# Side-chain requirements for a minibinder against a cyanobacterial protease

The target was a hydrogenase maturation protease from Cyanophyceae, or possibly one domain of it. Its binding site combined nonpolar and acidic helical surfaces with neighboring loops. Every structure and outcome here was computed, so statements about binding are predictions rather than measurements.

Target sequence: MSAAAAAPGKGAGEGALLIGIGNPLRGDDGVGWHLVAGLGLQCHQLTPELAETVAAAERLLVVDAWLAPAGCGPLLRTVVPARGWQGDSHRIDPGELLAMASFLFGRQAPAHELLVPAFDFSCGERFSPRLQRLLPQAQRLLRGWLEGPVPVGPCMS

Starting 66-residue minibinder: DDRRKIMVDQFLKIFRRASKKKFKKMSKDEAEEYAKNFKNGDFGLFDEETYEALYDVLKEIIKELF

Computed backbone of the complex, before any changes:
């Protein structure tokens, strides 16, 4: 099944596309999946089938669980398109997906990852207490990305 | 391995669909030039076998459409 239709305000070329990755039945691994609920696409993993949808978007955010270094909070970082698809596994990363979209459709939109520290991957739908404490920060980063940089208004410029 | 082949097959299916849409907007000469440039291109995304399969798809589309 192809991804949902683009948001109404941007026609078929949907302005912002969010993709949340993870397994909602594996504890903290579900954080990306859950954070985009109602806002974007929810997937267990990225696949080549997403390339057309990604190519049609003006901006991309991929939200995923992250085995972060100790003390790190959620991280928003730029996705660099991959130089090649090595094919070492049955999944692809956001950089490879961007490269596929460019190869197939000639477009490469600005893309970011929101990486959310994850700690407990046990069977279940609940987030660990440590992840729960970080969720407000992850949500603020997601909202900030979605709304874009706040322009300096005429009164302030 | 078998999982890589599954992903490559998915990609080839998408590639065929995308290329067919593109070629429908072209003349035969334009499509043949595109395929020629594709064969001579240097895109390190794939191994040689996969790249040859992609090229074969383009040739099949040209035969189908023109």

The binder's first helix lay across the target's Pro48, Trp85, Met100 and Phe103 to Phe105, while a binder loop ran beside target Gly84 and Trp85. Each variant made swaps in the baseline, the best design up to that point.

## The hydrophobic patch and its edges

The first variant was Ala18Val + Phe43Asn. Ala18 had touched the target's Phe105, and Phe43 its Phe103. The pair was computed to be strongly favorable and became the baseline. Val18 kept the Phe105 contact, perhaps filling more space. Asn43 had no stable partner, but neighboring Gly44 gained a backbone hydrogen bond to target Gln86. Either swap could have been responsible.

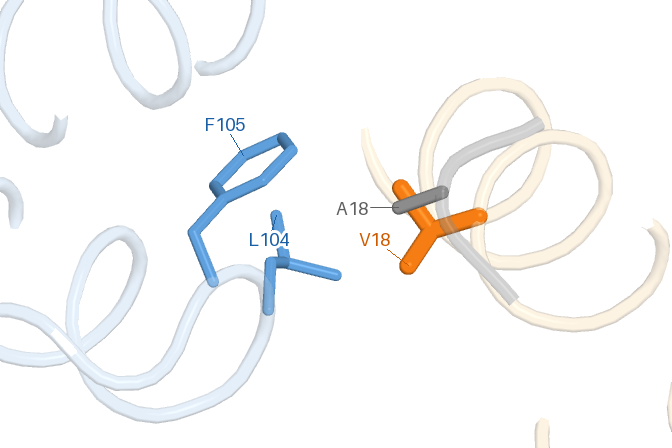
Ala18Val beside Leu104 and Phe105, with the old side chain gray, the new one orange and target residues blue. Dashes in these pictures mark polar contacts in a single prediction; the description keeps to bonds found in a majority of the models.

Phe11Tyr + Asp47Thr altered a phenylalanine set among the target's Pro48, Trp85, Met100, Phe103 and Leu104, and an aspartate that grazed its Gln86. This variant ranked far lower. Thr47 rested against Gln86, but Tyr11 lost Phe103, suggesting that a hydroxyl fitted poorly in this nonpolar pocket.

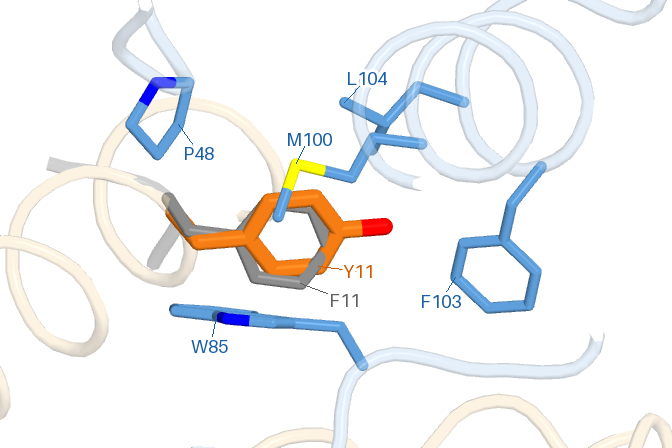
Phe11Tyr among target Pro48, Trp85, Met100, Phe103 and Leu104.

Phe11Val + Phe46Trp changed the same pocket residue along with Phe46, which had touched target Phe103. It was predicted to bind worse. Trp46 added the target's Trp85 and Met100, but Val11 retained only Pro48 and Met100, probably being too small for the pocket.

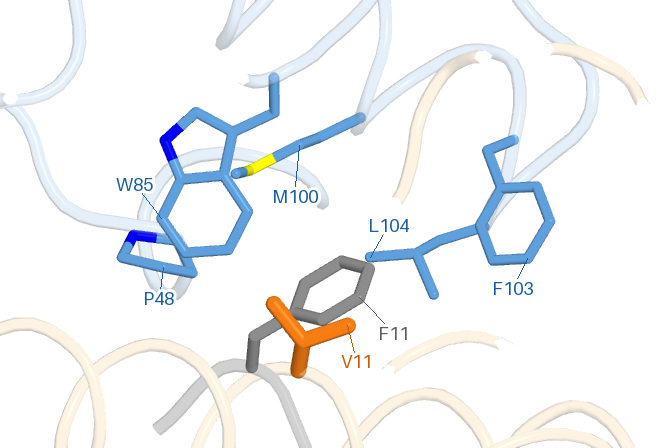
Phe11Val with target Pro48, Trp85, Met100, Phe103 and Leu104.

In Arg3Asn + Phe11Lys, the pocket phenylalanine was replaced together with an arginine hydrogen-bonded to target Gln45. The result was a much poorer predicted binder. It could not be placed reliably on the target, plausibly because burying a lysine charge is costly.

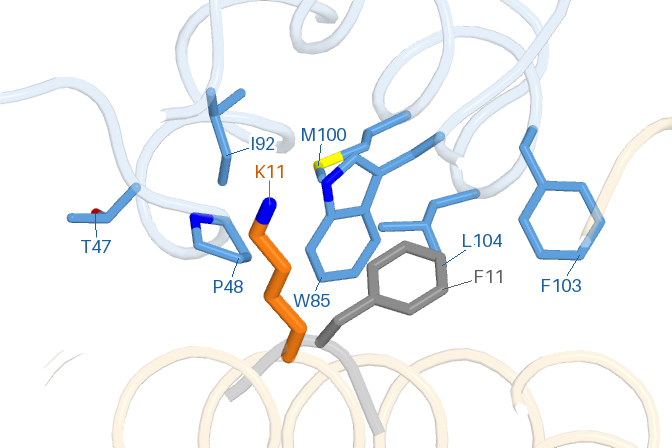
Phe11Lys, overlaid on the earlier pose, near target Pro48, Trp85 and Met100.

## The surface around target Pro48 and Trp85

Arg3Ile + Met7His + Val8Ile came next. On the target, Arg3 had bonded to Gln45, Met7 had touched Pro48, Trp85 and Ile92, and Val8 had met Trp85. The variant ranked higher and was carried forward. His7 and Ile8 kept their predecessors' partners, while Ile3 only brushed target His90. The contacts offered no clear explanation for the gain.

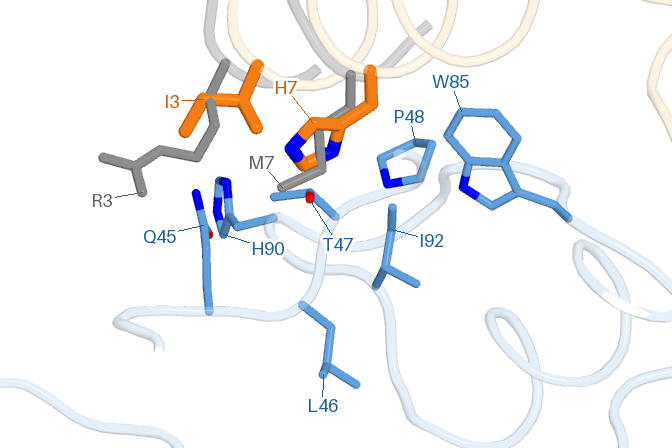
Met7His and Arg3Ile near target Gln45, Pro48, Trp85, His90 and Ile92.

Ile3Met + His7Lys + Phe11Tyr replaced the residue brushing target His90, the histidine against Pro48, Trp85 and Ile92, and the pocket phenylalanine. It was predicted to bind far worse. No dependable pose emerged; a charge and a hydroxyl may both have been ill suited to this largely nonpolar surface.

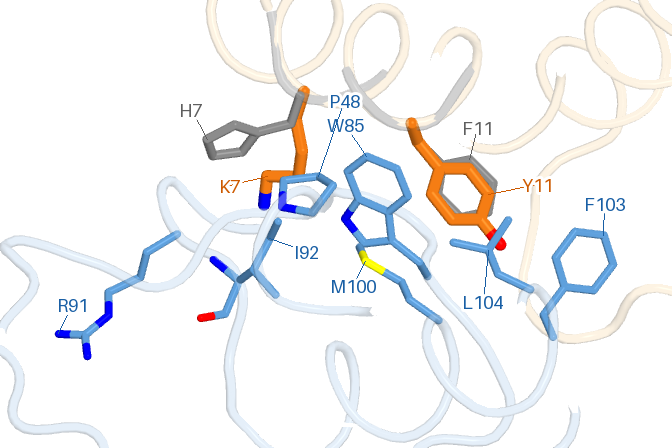
His7Lys and Phe11Tyr, overlaid on the earlier pose, near target Pro48, Trp85, Ile92 and Phe103.

Before Gln10Glu + Arg17Ile, Gln10 lay against the target's Pro48 and Glu49, and Arg17 formed a salt bridge with its Glu52. The swaps were computed to be strongly unfavorable. Glu10 put a negative charge beside Glu49, and Ile17 lost the bridge, so both probably weakened the electrostatic match.

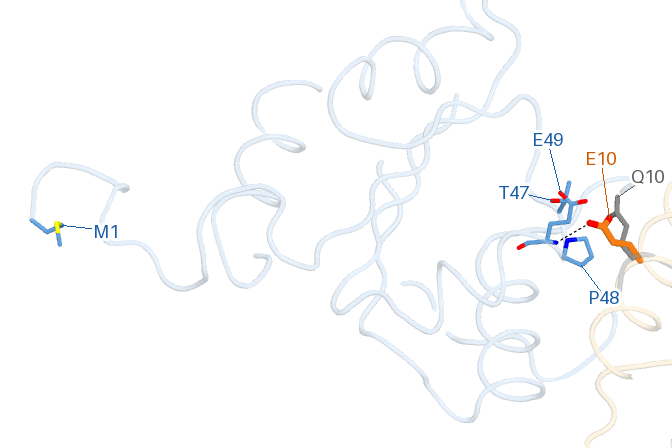
Gln10Glu beside target Pro48 and Glu49.

His7Gln + Leu45Tyr changed the histidine on target Pro48, Trp85 and Ile92, and a leucine that touched target Arg83 and made backbone hydrogen bonds with Trp85 and Gln86. The design ranked much lower. Gln7 kept the same partners. Tyr45 held the Trp85 bond and reached Phe103 but lost Arg83 and Gln86, so its bulk may have displaced the loop.

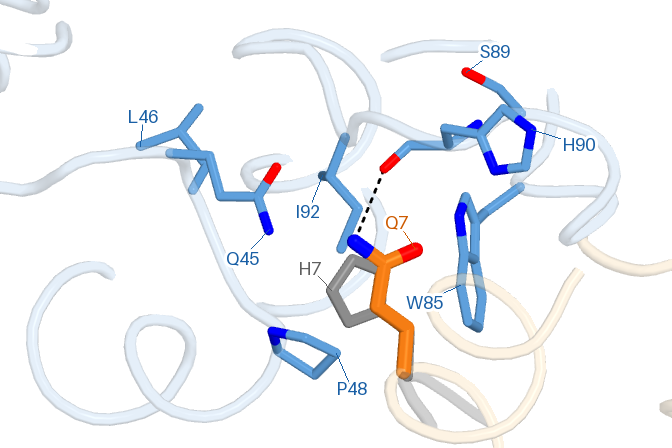
His7Gln near target Pro48, Trp85 and Ile92.

His7Val + Ile8Tyr + Val18Phe again removed that histidine, along with side chains touching target Trp85 and Phe105, respectively. This was a far poorer predicted binder. Val7 reached only Pro48 and Tyr8 scarcely met Trp85. Phe18 added target Leu104, but the binder's Ile14 lost Leu104 and Phe105, and the Arg17 salt bridge disappeared, suggesting a shifted helix.

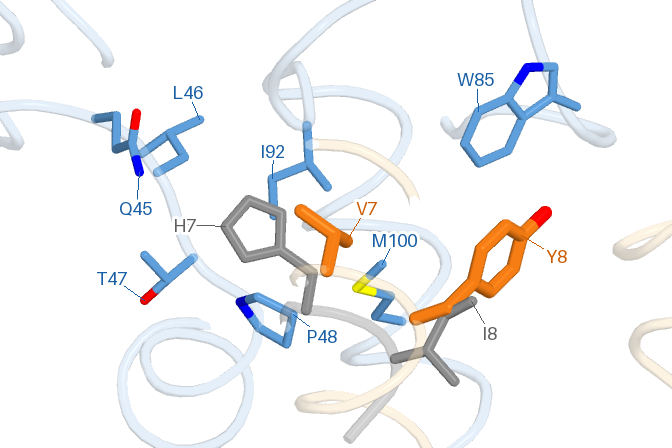
His7Val and Ile8Tyr near target Pro48, Trp85 and Ile92.

## The paired loops and the surrounding contacts

Phe38Tyr + Leu45Val altered a ring resting on target Phe103 and the leucine engaged with target Arg83, Trp85 and Gln86. It was predicted to bind much worse. Tyr38 still met Phe103, but Val45 exchanged all its contacts for a backbone bond to Gly84, possibly reflecting a slipped loop pairing.

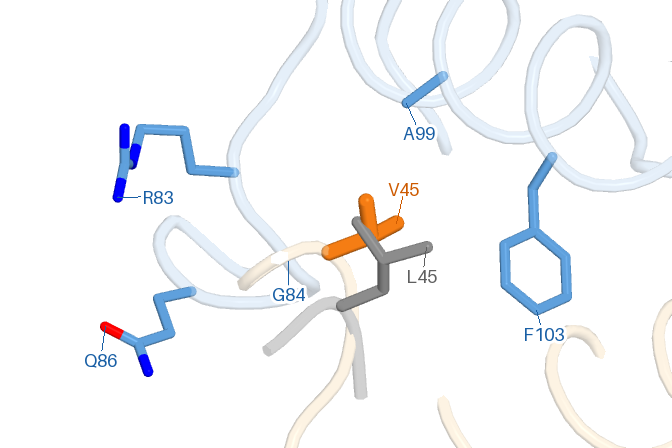
Leu45Val near target Arg83, Gly84 and Gln86.

Leu45Val + Phe46Trp combined the same leucine swap with a change to the ring touching target Trp85 and Phe103. This variant ranked lower. Trp46 kept both partners and added Gly84, while Val45 touched Arg83 but made no backbone bonds. Valine's branching close to the backbone may have disturbed the pairing.

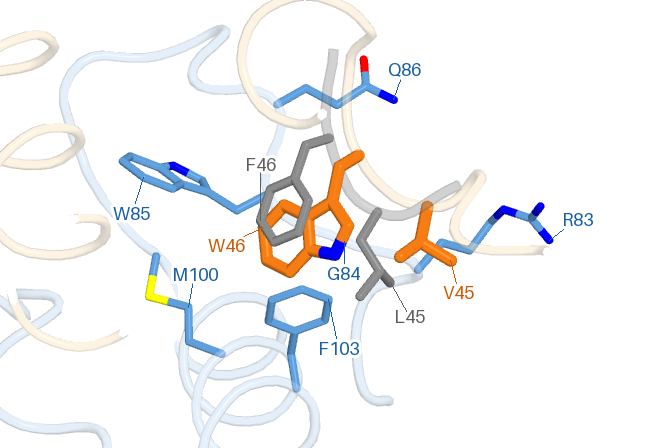
Leu45Val and Phe46Trp near target Arg83, Gly84, Trp85 and Phe103.

Phe11Leu + Phe38Leu + Phe46Leu replaced the pocket ring and two others on target Phe103, of which Phe46 also touched Trp85. The combination was computed to be highly unfavorable. Leu38 and Leu46 preserved their contacts, but Leu11 kept only Trp85 and Leu104, consistent with an underfilled pocket.

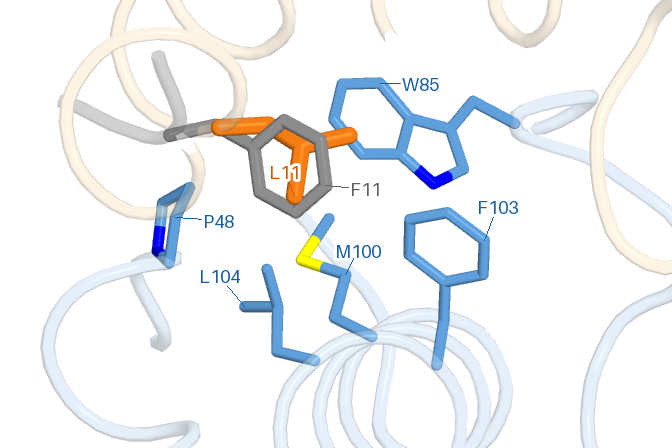
Phe11Leu among target Pro48, Trp85, Met100, Phe103 and Leu104.

Gln10Glu + Phe38Tyr revisited the glutamine on target Pro48 and Glu49 and the ring on target Phe103. It ranked far below the baseline. Tyr38 kept its contact, while Glu10 again sat near the like-charged Glu49. Repulsion was a likely contributor, although neither swap was tried alone.

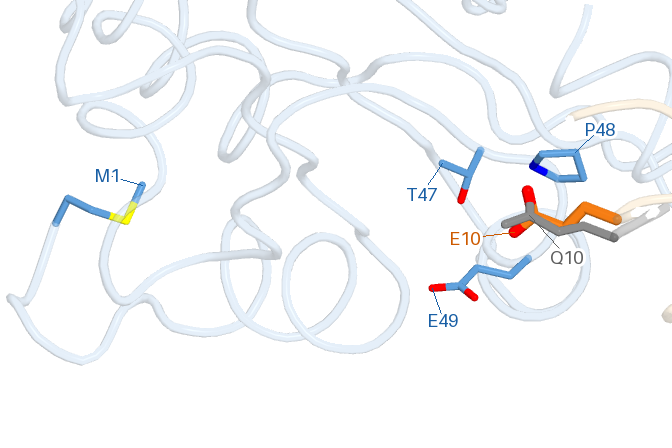
Gln10Glu next to target Pro48 and Glu49.

In Ile14Leu + Leu45Gln, the outgoing isoleucine had touched the target's Pro48, Leu104 and Phe105, and the leucine its Arg83, Trp85 and Gln86. This better predicted binder became the baseline. Leu14 touched only Leu104. Gln45 preserved both backbone bonds, lay against Gly84 and hydrogen-bonded to the Arg83 backbone. A polar side chain may have suited that exposed backbone, though its effect was not isolated.

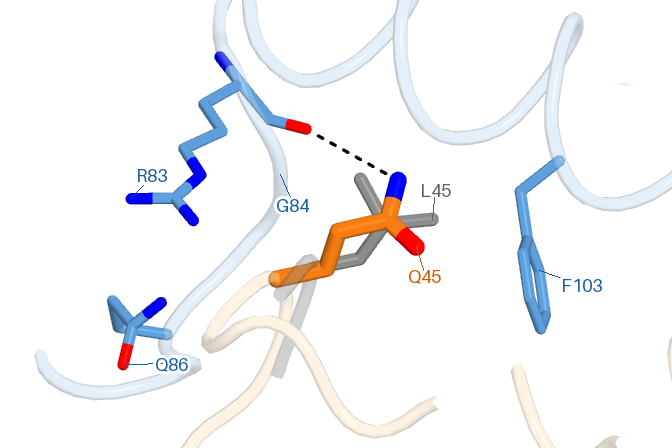
Leu45Gln beside target Arg83, Gly84 and Gln86.

Phe46Glu + Leu54Lys replaced two residues on target Phe103, the former also touching Trp85. The variant was predicted to bind far worse. Its placement was unreliable, probably because charged groups had supplanted the nonpolar cover of these rings.

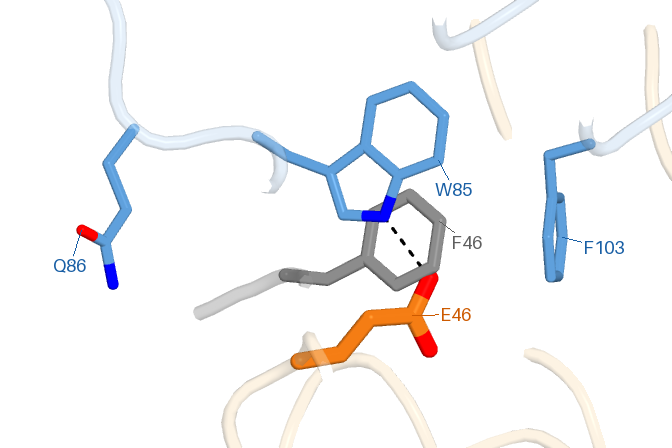
Phe46Glu near target Trp85, Gln86 and Phe103.

His7Trp + Gln10Gly + Asn43Trp changed the histidine on target Pro48, Trp85 and Ile92, the glutamine on Pro48 and Glu49, and an asparagine by then bonded to Arg83 through a backbone hydrogen bond. It ranked much lower. Trp7 gained target Thr47, His90 and Arg91 but lost Trp85, Gly10 hardly reached Pro48, and Trp43 found no lasting partner. The binder's Phe11 also lost Pro48, so added bulk and a helix-weakening glycine may have unseated the helix.

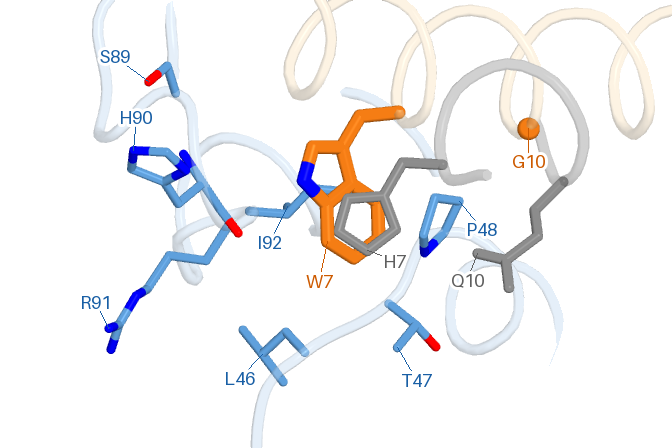
His7Trp and Gln10Gly near target Thr47, Pro48, His90, Arg91 and Ile92.

## The interface as a whole

The best design carried Arg3Ile + Met7His + Val8Ile + Ile14Leu + Ala18Val + Phe43Asn + Leu45Gln. It ranked far higher than the starting design, and its interface was predicted with confidence.

Its sequence: DDIRKIHIDQFLKLFRRVSKKKFKKMSKDEAEEYAKNFKNGDNGQFDEETYEALYDVLKEIIKELF

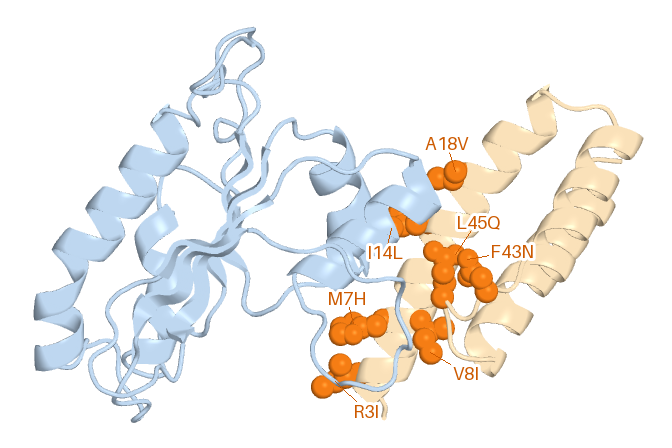
The final complex, with the target pale blue, the binder pale orange and side chains differing from the start as orange spheres.

Because swaps were always combined, individual preferences remained inferences. The predictions favored a hydrophobic center, with binder Phe11 filling the pocket formed by target Pro48, Trp85, Met100, Phe103 and Leu104, and binder Phe15, Phe38, Phe46 and Leu54 covering Phe103. Around it, they favored His7 and Ile8 against target Trp85, and moderately sized aliphatic residues at binder positions 14 and 18 against Leu104 and Phe105.

At the edges, they favored neutral Gln10 beside target Glu49, positive Arg17 opposite target Glu52, and a binder loop of Asn43, Gly44 and Gln45 hydrogen-bonded along target Arg83 to Gln86. They disfavored variants with smaller or more polar residues at binder position 11, charges on the hydrophobic patch, an acid at position 10, bulky aromatics at 7, 8 or 18, and valine or tyrosine at 45.